Tuning a minibinder against a ParB/Sulfiredoxin domain protein

How does a small protein grip a surface where exposed backbone, greasy side chains and charges of both signs lie close together? It must cover the hydrophobic groups while finding partners for the polar ones it shields from water. That is the problem posed by this site on a ParB/Sulfiredoxin domain-containing protein from unclassified Euryarchaeota.

Target sequence: MRLLHAHERVDPALLDRTADEVRRDGFLKKPILVADVDYVILDGHHRYEALRALGCRRVPAYLIDYLSDVVQIGLWPEAPVKEITKEEVLRRGLADDPFPPKTTRHTLRVTLEDVFTDLEDLF

Starting binder, 78 residues: QRREFAPIPFEIARRVLRRLREQFPDLVPAAVRYLDDPDGDPRIYIGLAKGIDADGRTVELAFSADADDDDVTFRRLR

Predicted complex (target, then binder):
Amino acid sequence: MRLLHAHERVDPALLDRTADEVRRDGFLKKPILVADVDYVILDGHHRYEALRALGCRRVPAYLIDYLSDVVQIGLWPEAPVKEITKEEVLRRGLADDPFPPKTTRHTLRVTLEDVFTDLEDLF
Amino acid sequence: QRREFAPIPFEIARRVLRRLREQFPDLVPAAVRYLDDPDGDPRIYIGLAKGIDADGRTVELAFSADADDDDVTFRRLR
């Protein structure tokens, strides 16, 4: 069973570049961001799919208290929708009906560090 | 071949956030990250939890959680 749900599709060209970068670097530069409810990916869709394409079995992640005021949600200027809620993000993830790439933007009140994870530890 | 991606069992991570709220009522629980320990007991999850204090500053705590126990031990870091 898949534990993580995407709420945005990936851009194939960016996915390829991300996978090439991770393979070349030998590590992932920072964890992805995942909601504590429904296991929906909030940020890092390309990193997640890149690791899958490389055959990895593990992904570094921050699990965040999504429905609290720790997380504020907005839209990128290029987004094809005019409004967004956290509930809609979760609904899209669970329904496997993701937005186009670069739609939602999450802002955090908590500081999350870049944490390098060796690729060899993710197989 | 079927693979699941799970950096930490989510029930453990949610337990950590819940226990953080209970044990540190002045902090707003925010985030959890797992620290892999290949030499440690596979039932024990260790990692870092983050909360937000009354001044809006991030507080970091080490945690230890036994998969079979609802309790979580925290140690406040800087």

All structures and binding outcomes here are computed, and none has been measured in an experiment. Each candidate carries mutations in the binder and is compared with the template, the best design so far.

Binder D36, in a loop, forms a salt bridge with target R58. Does D36L compromise binding relative to the template?

Result: Yes, severely, in the prediction. The model finds no reliable placement for the binder. Leucine cannot pair with arginine's charge, which is the likely cost.

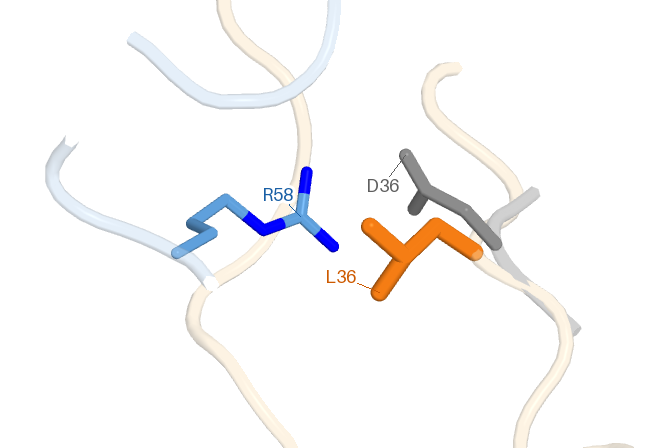
D36L beside target R58, overlaid on the template's pose, with the old side chain gray, the new one orange and the target residue blue. Here and below, any dashes link polar atoms that lie close in one sampled model; the text goes by what most predictions agree on, which may be fewer bonds.

Binder R14, in the helix, rests against target D36 and hydrogen-bonds to target Y39, while binder V32 pairs its backbone with target L63. What does R14M+V32M do to the strength of the complex?

Result: It is predicted to weaken it greatly, leaving the docking uncertain. Lost polar contact or added bulk on the paired strand could be responsible.

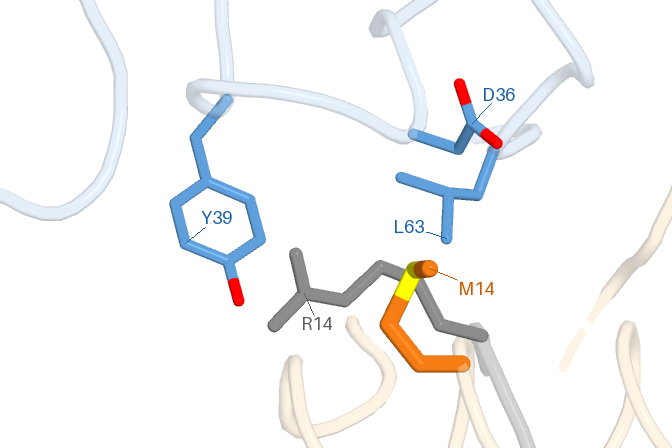
R14M overlaid on the template's pose, with target D36, Y39 and L63.

Binder A13, in the helix, touches target L63, and P29, in the first strand, grazes target D65 and V70. Would the A13I+P29V variant bind less well than the template?

Result: Yes, far less well, according to the model, and no dependable arrangement emerges. Isoleucine may crowd target L63, though the proline replacement could also matter.

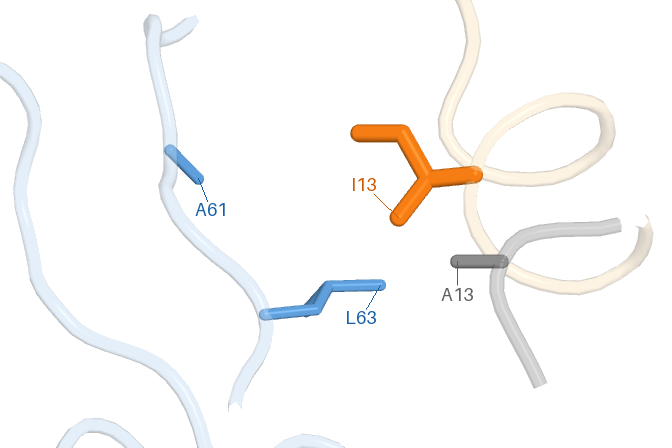
A13I with target A61 and L63.

Binder E4, in a loop, lies against target M1 and hydrogen-bonds to its backbone. What happens to binding when the binder carries E4R?

Result: Predicted binding deteriorates, and the binder's position becomes uncertain. A positive charge may be unwelcome near target R57.

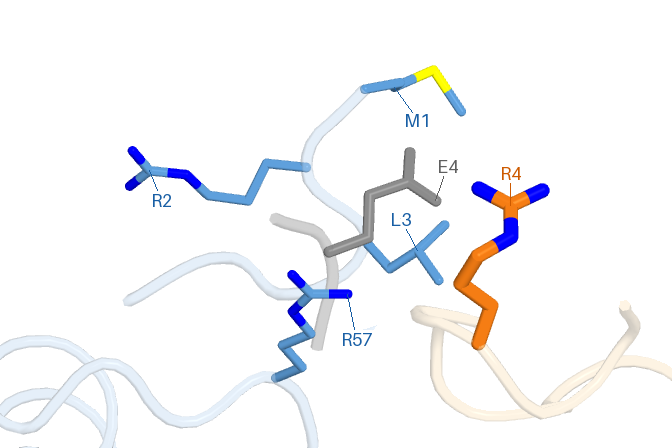
E4R overlaid on the template's pose, with target M1, R2, L3 and R57.

Binder F10, in the helix, contacts target L4, V34, Y39 and L63. Does F10M compromise binding?

Result: No, it is a large predicted improvement, and this candidate becomes the template. M10 lies along target D36, V37, D38 and Y39, with a backbone hydrogen bond to Y39. Binder R14 also gains a hydrogen bond to the backbone of target D36. Removing the rigid ring may let the helix settle against this loop.

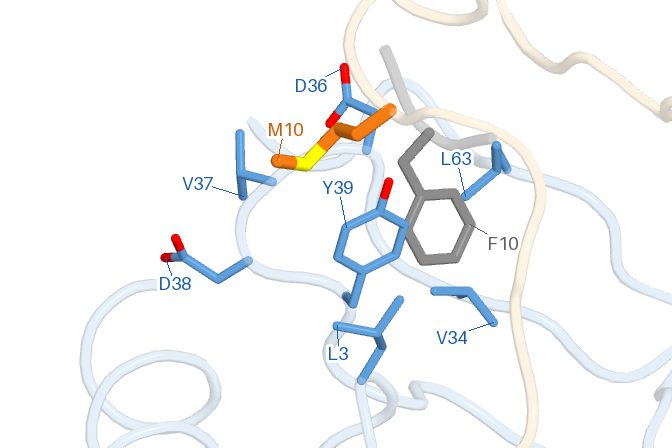
F10M with target L3, V34, D36 through Y39, and L63.

Binder R3, in a loop, touches target R57 and sits near the like charges of both R57 and R58. Binder K50, in the second strand, contacts target Y62, V110 and L112 and forms a salt bridge with E113. What does R3N+K50Y do to the strength of the complex?

Result: It strengthens the modeled complex, and both mutations are carried forward. N3 only brushes target R57, while Y50 rests on target Y62 and L112 without the salt bridge. Reduced repulsion, aromatic packing or both may explain the gain.

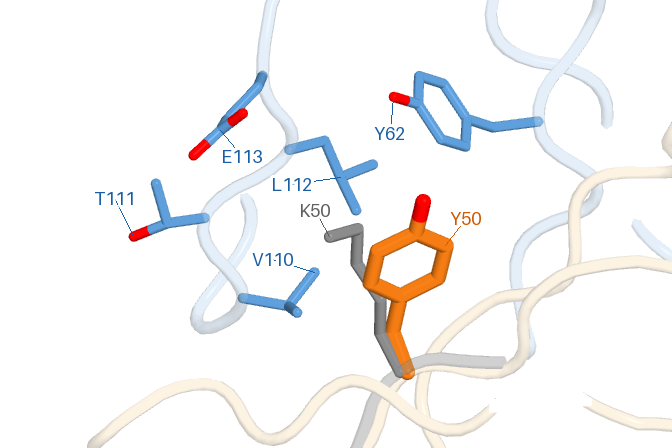
K50Y with target Y62 and V110 through E113.

Binder R33, in the first strand, lies against target Y62 and V115, and binder D36 pairs with target R58. Would R33Q+D36E bind less well than the template?

Result: Yes, it is expected to bind much less well. Q33 hydrogen-bonds to target Y62 but leaves V115, and E36 keeps the salt bridge. Binder P7 and I52 lose contact with target L63 and V70, respectively. Thinner packing may be the cause, but neither mutation can be singled out.

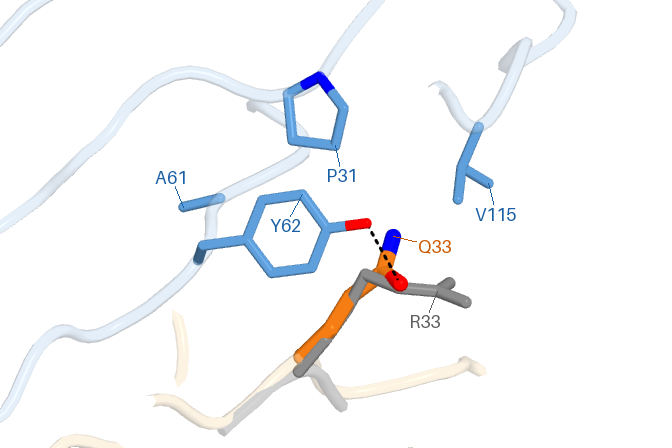
R33Q with target P31, A61, Y62 and V115.

Binder E4 now only skims target M1, L3, R57 and R58, while I52, in the second strand, nestles against target V70, R109 and V110. What happens to binding with E4Y+I52D?

Result: Computed binding deteriorates sharply, with no trustworthy fit. Placing a charge against two valines is a plausible cause, although the tyrosine may contribute.

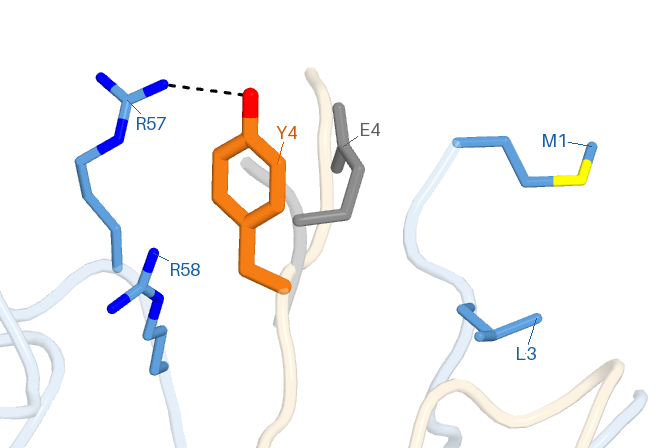
E4Y with target M1, L3, R57 and R58.

The template's R33 contacts target Y62 and V115. Does R33L compromise binding?

Result: Yes, it compromises predicted binding. L33 keeps both contacts and adds target P31, and binder R78 gains a salt bridge with target E113, while binder P7 leaves target L63. These mixed changes do not readily explain the decline.

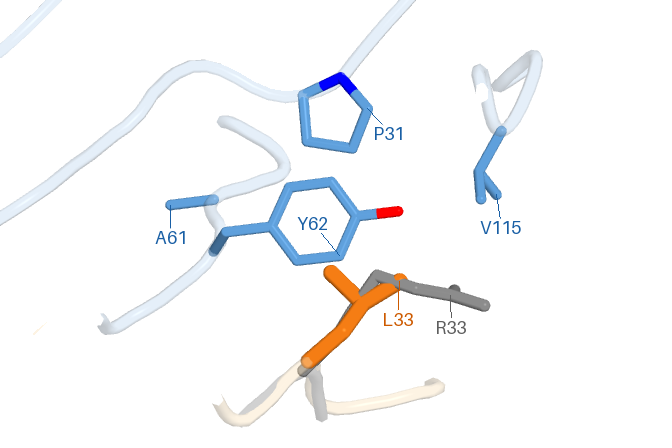
R33L with target P31, A61, Y62 and V115.

Binder F5, in a loop, sits among target Y48, L51, R52 and C56 through V59, and R33 meets target Y62 and V115. What does F5W+R33F do to the strength of the complex?

Result: Nothing notable is predicted, so the template stays. W5 keeps the same neighbors, and F33 adds target P31, P60 and A61. Binder L35 reaches target L122, while binder P7 loses target L63. Both rings seem to be accommodated, though opposing effects could cancel.

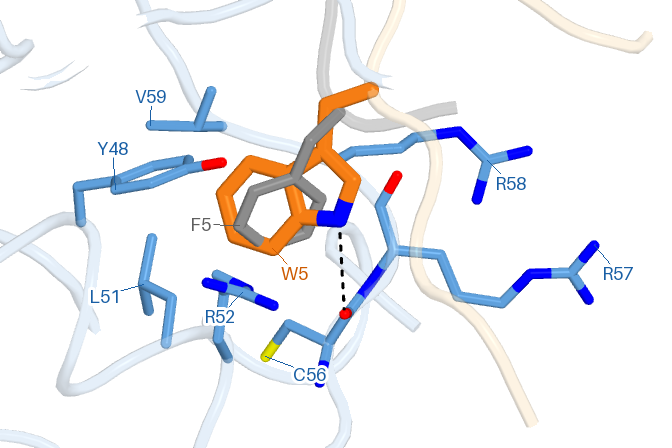
F5W with target Y48, L51, R52 and C56 through V59.

Binder A30, in the first strand, pairs its backbone with target D65 and touches target V70 and V110. Would A30W bind less well than the template?

Result: Yes, far less well in the model, which cannot place it with confidence. Tryptophan probably overfills the space and disrupts the backbone pairing.

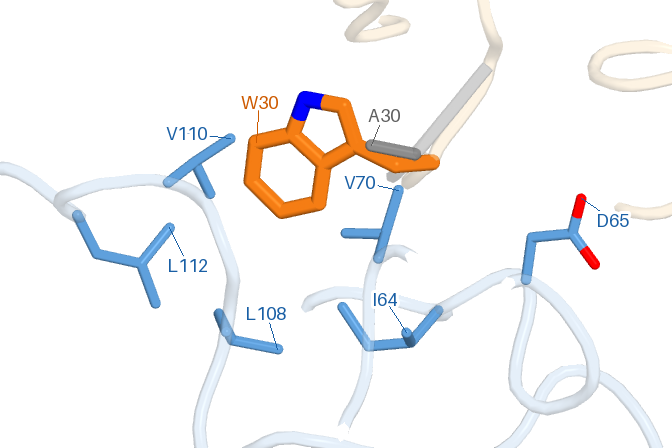
A30W with target I64, D65, V70, L108, V110 and L112.

Binder A6, in a loop, grazes target L3. Binder M10 lines target D36 through Y39, with a backbone hydrogen bond to Y39. What happens to binding when the binder carries A6Y+M10I?

Result: Predicted binding improves, and both mutations join the template. I10 keeps the hydrogen bond and contacts target D36, V37 and Y39, while Y6 scarcely reaches target R57. The contacts offer no clear explanation, and either mutation could account for the gain.

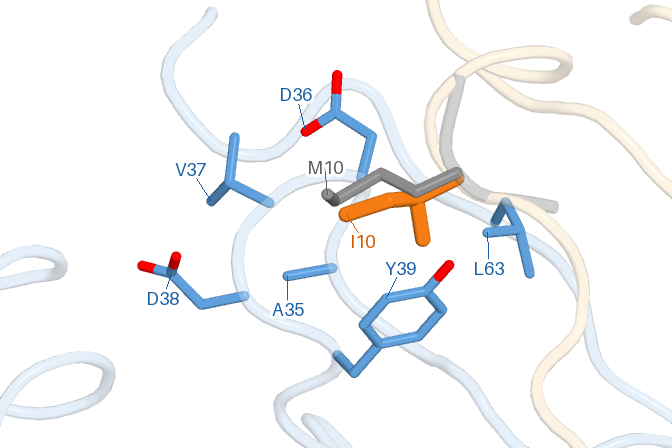
M10I with target A35 through Y39 and L63.

Binder R14 leans from the helix onto target D36. Does R14I compromise binding?

Result: Yes, the predicted loss is large. I14 hardly reaches target D36, and binder I10 loses contact with it too, although binder R21 gains a salt bridge with target D65. A long, positive side chain probably suits this acidic loop better than a short, greasy one.

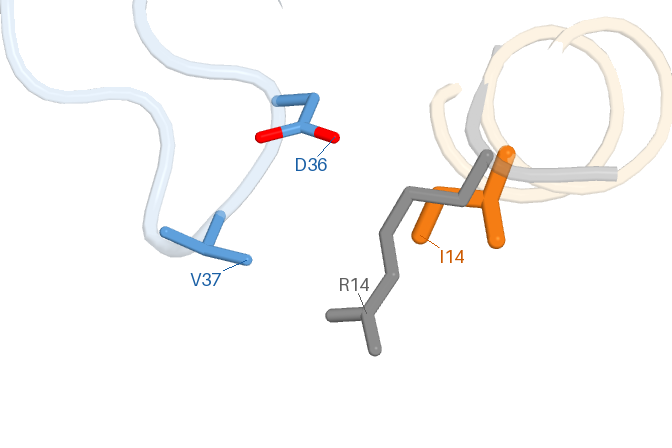
R14I with target D36 and V37.

Binder A13 touches target L63, while A30 pairs with the backbone of target D65 beside V70 and V110. What does A13W+A30W do to the strength of the complex?

Result: It greatly weakens the computed complex, whose geometry is left unresolved. A30W is already damaging alone, presumably through crowding, so this says little about A13W.

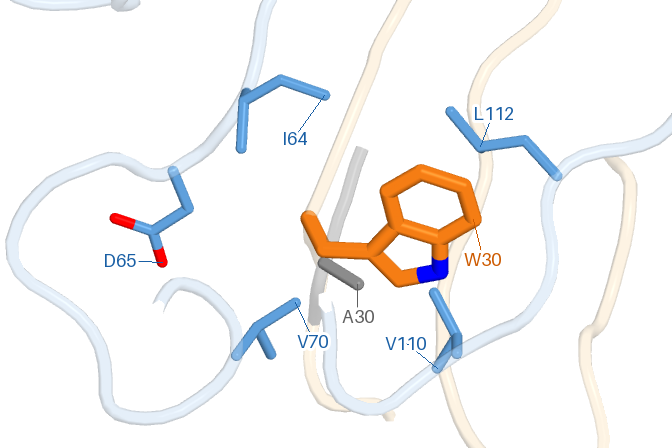
A30W with target I64, D65, V70, V110 and L112.

Binder R33 contacts target Y62 and V115 and, in this template, forms a salt bridge with target E113. Binder G51, in the second strand, brushes target V110. Would R33I+G51I bind less well?

Result: Yes, predicted binding is much poorer, with no credible docking. Losing the charge pair could be to blame, as could forcing a branched side chain into glycine's place.

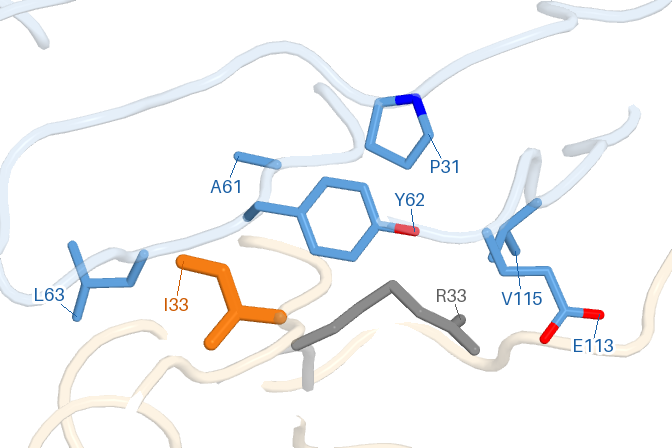
R33I with target P31, A61, Y62, L63, E113 and V115.

Binder A31, in the first strand, touches target L112, and Y50 covers target Y62 and L112. What happens to binding with A31I+Y50H?

Result: Binding is expected to deteriorate steeply, and the model settles on no clear placement. Crowding at position 31 or a smaller, more polar ring at 50 could spoil the packing around target L112.

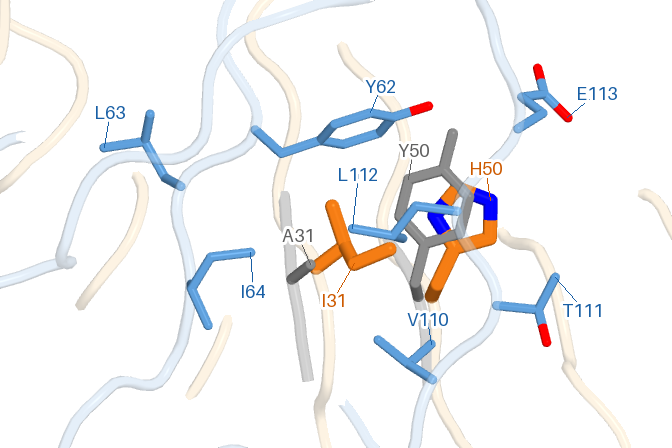
A31I+Y50H overlaid on the template's pose, with target Y62 through I64 and V110 through E113.

The best design overall carries R3N+A6Y+F10I+K50Y. It is predicted to bind far better than the starting binder, and its interface is modeled with confidence.

Final sequence: QRNEFYPIPIEIARRVLRRLREQFPDLVPAAVRYLDDPDGDPRIYIGLAYGIDADGRTVELAFSADADDDDVTFRRLR

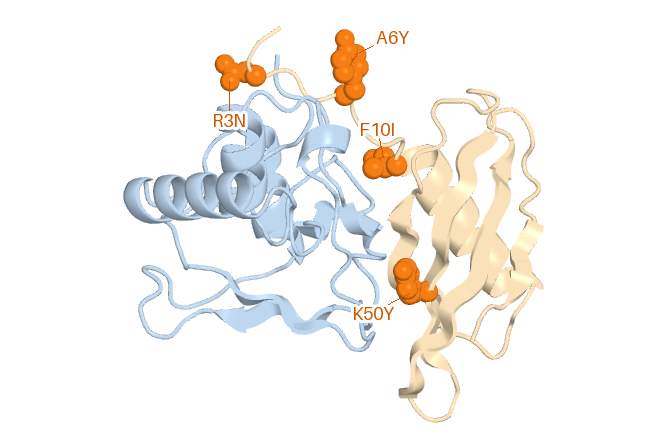
The whole final complex, with the target pale blue, the binder pale orange and side chains that differ from the start as orange spheres.

The predictions favor a binder whose first strand pairs with the backbone of target L63 and D65 through V32 and A30. Position 30 is best kept small. Alanine is also the safer choice at 13 and 31, though larger residues there appear only alongside other mutations.

Around that strand, the favored packing comes from an aromatic ring at binder position 5 near target Y48, tyrosine at 50 against target Y62 and L112, and isoleucine at 52 against target V70 and V110. At binder position 10, a nonaromatic hydrophobic side chain, methionine or isoleucine, suits the target loop from D36 to Y39.

The predictions also favor complementary charges: binder D36 at target R58, R14 near target D36, and R33 across target Y62 and V115 toward E113. A neutral residue at binder position 3 may help near the target's arginines. They argue against bulk at 30, arginine at 4, aliphatic replacements at 14, 33 or 36 and, less certainly, a negative charge at 52.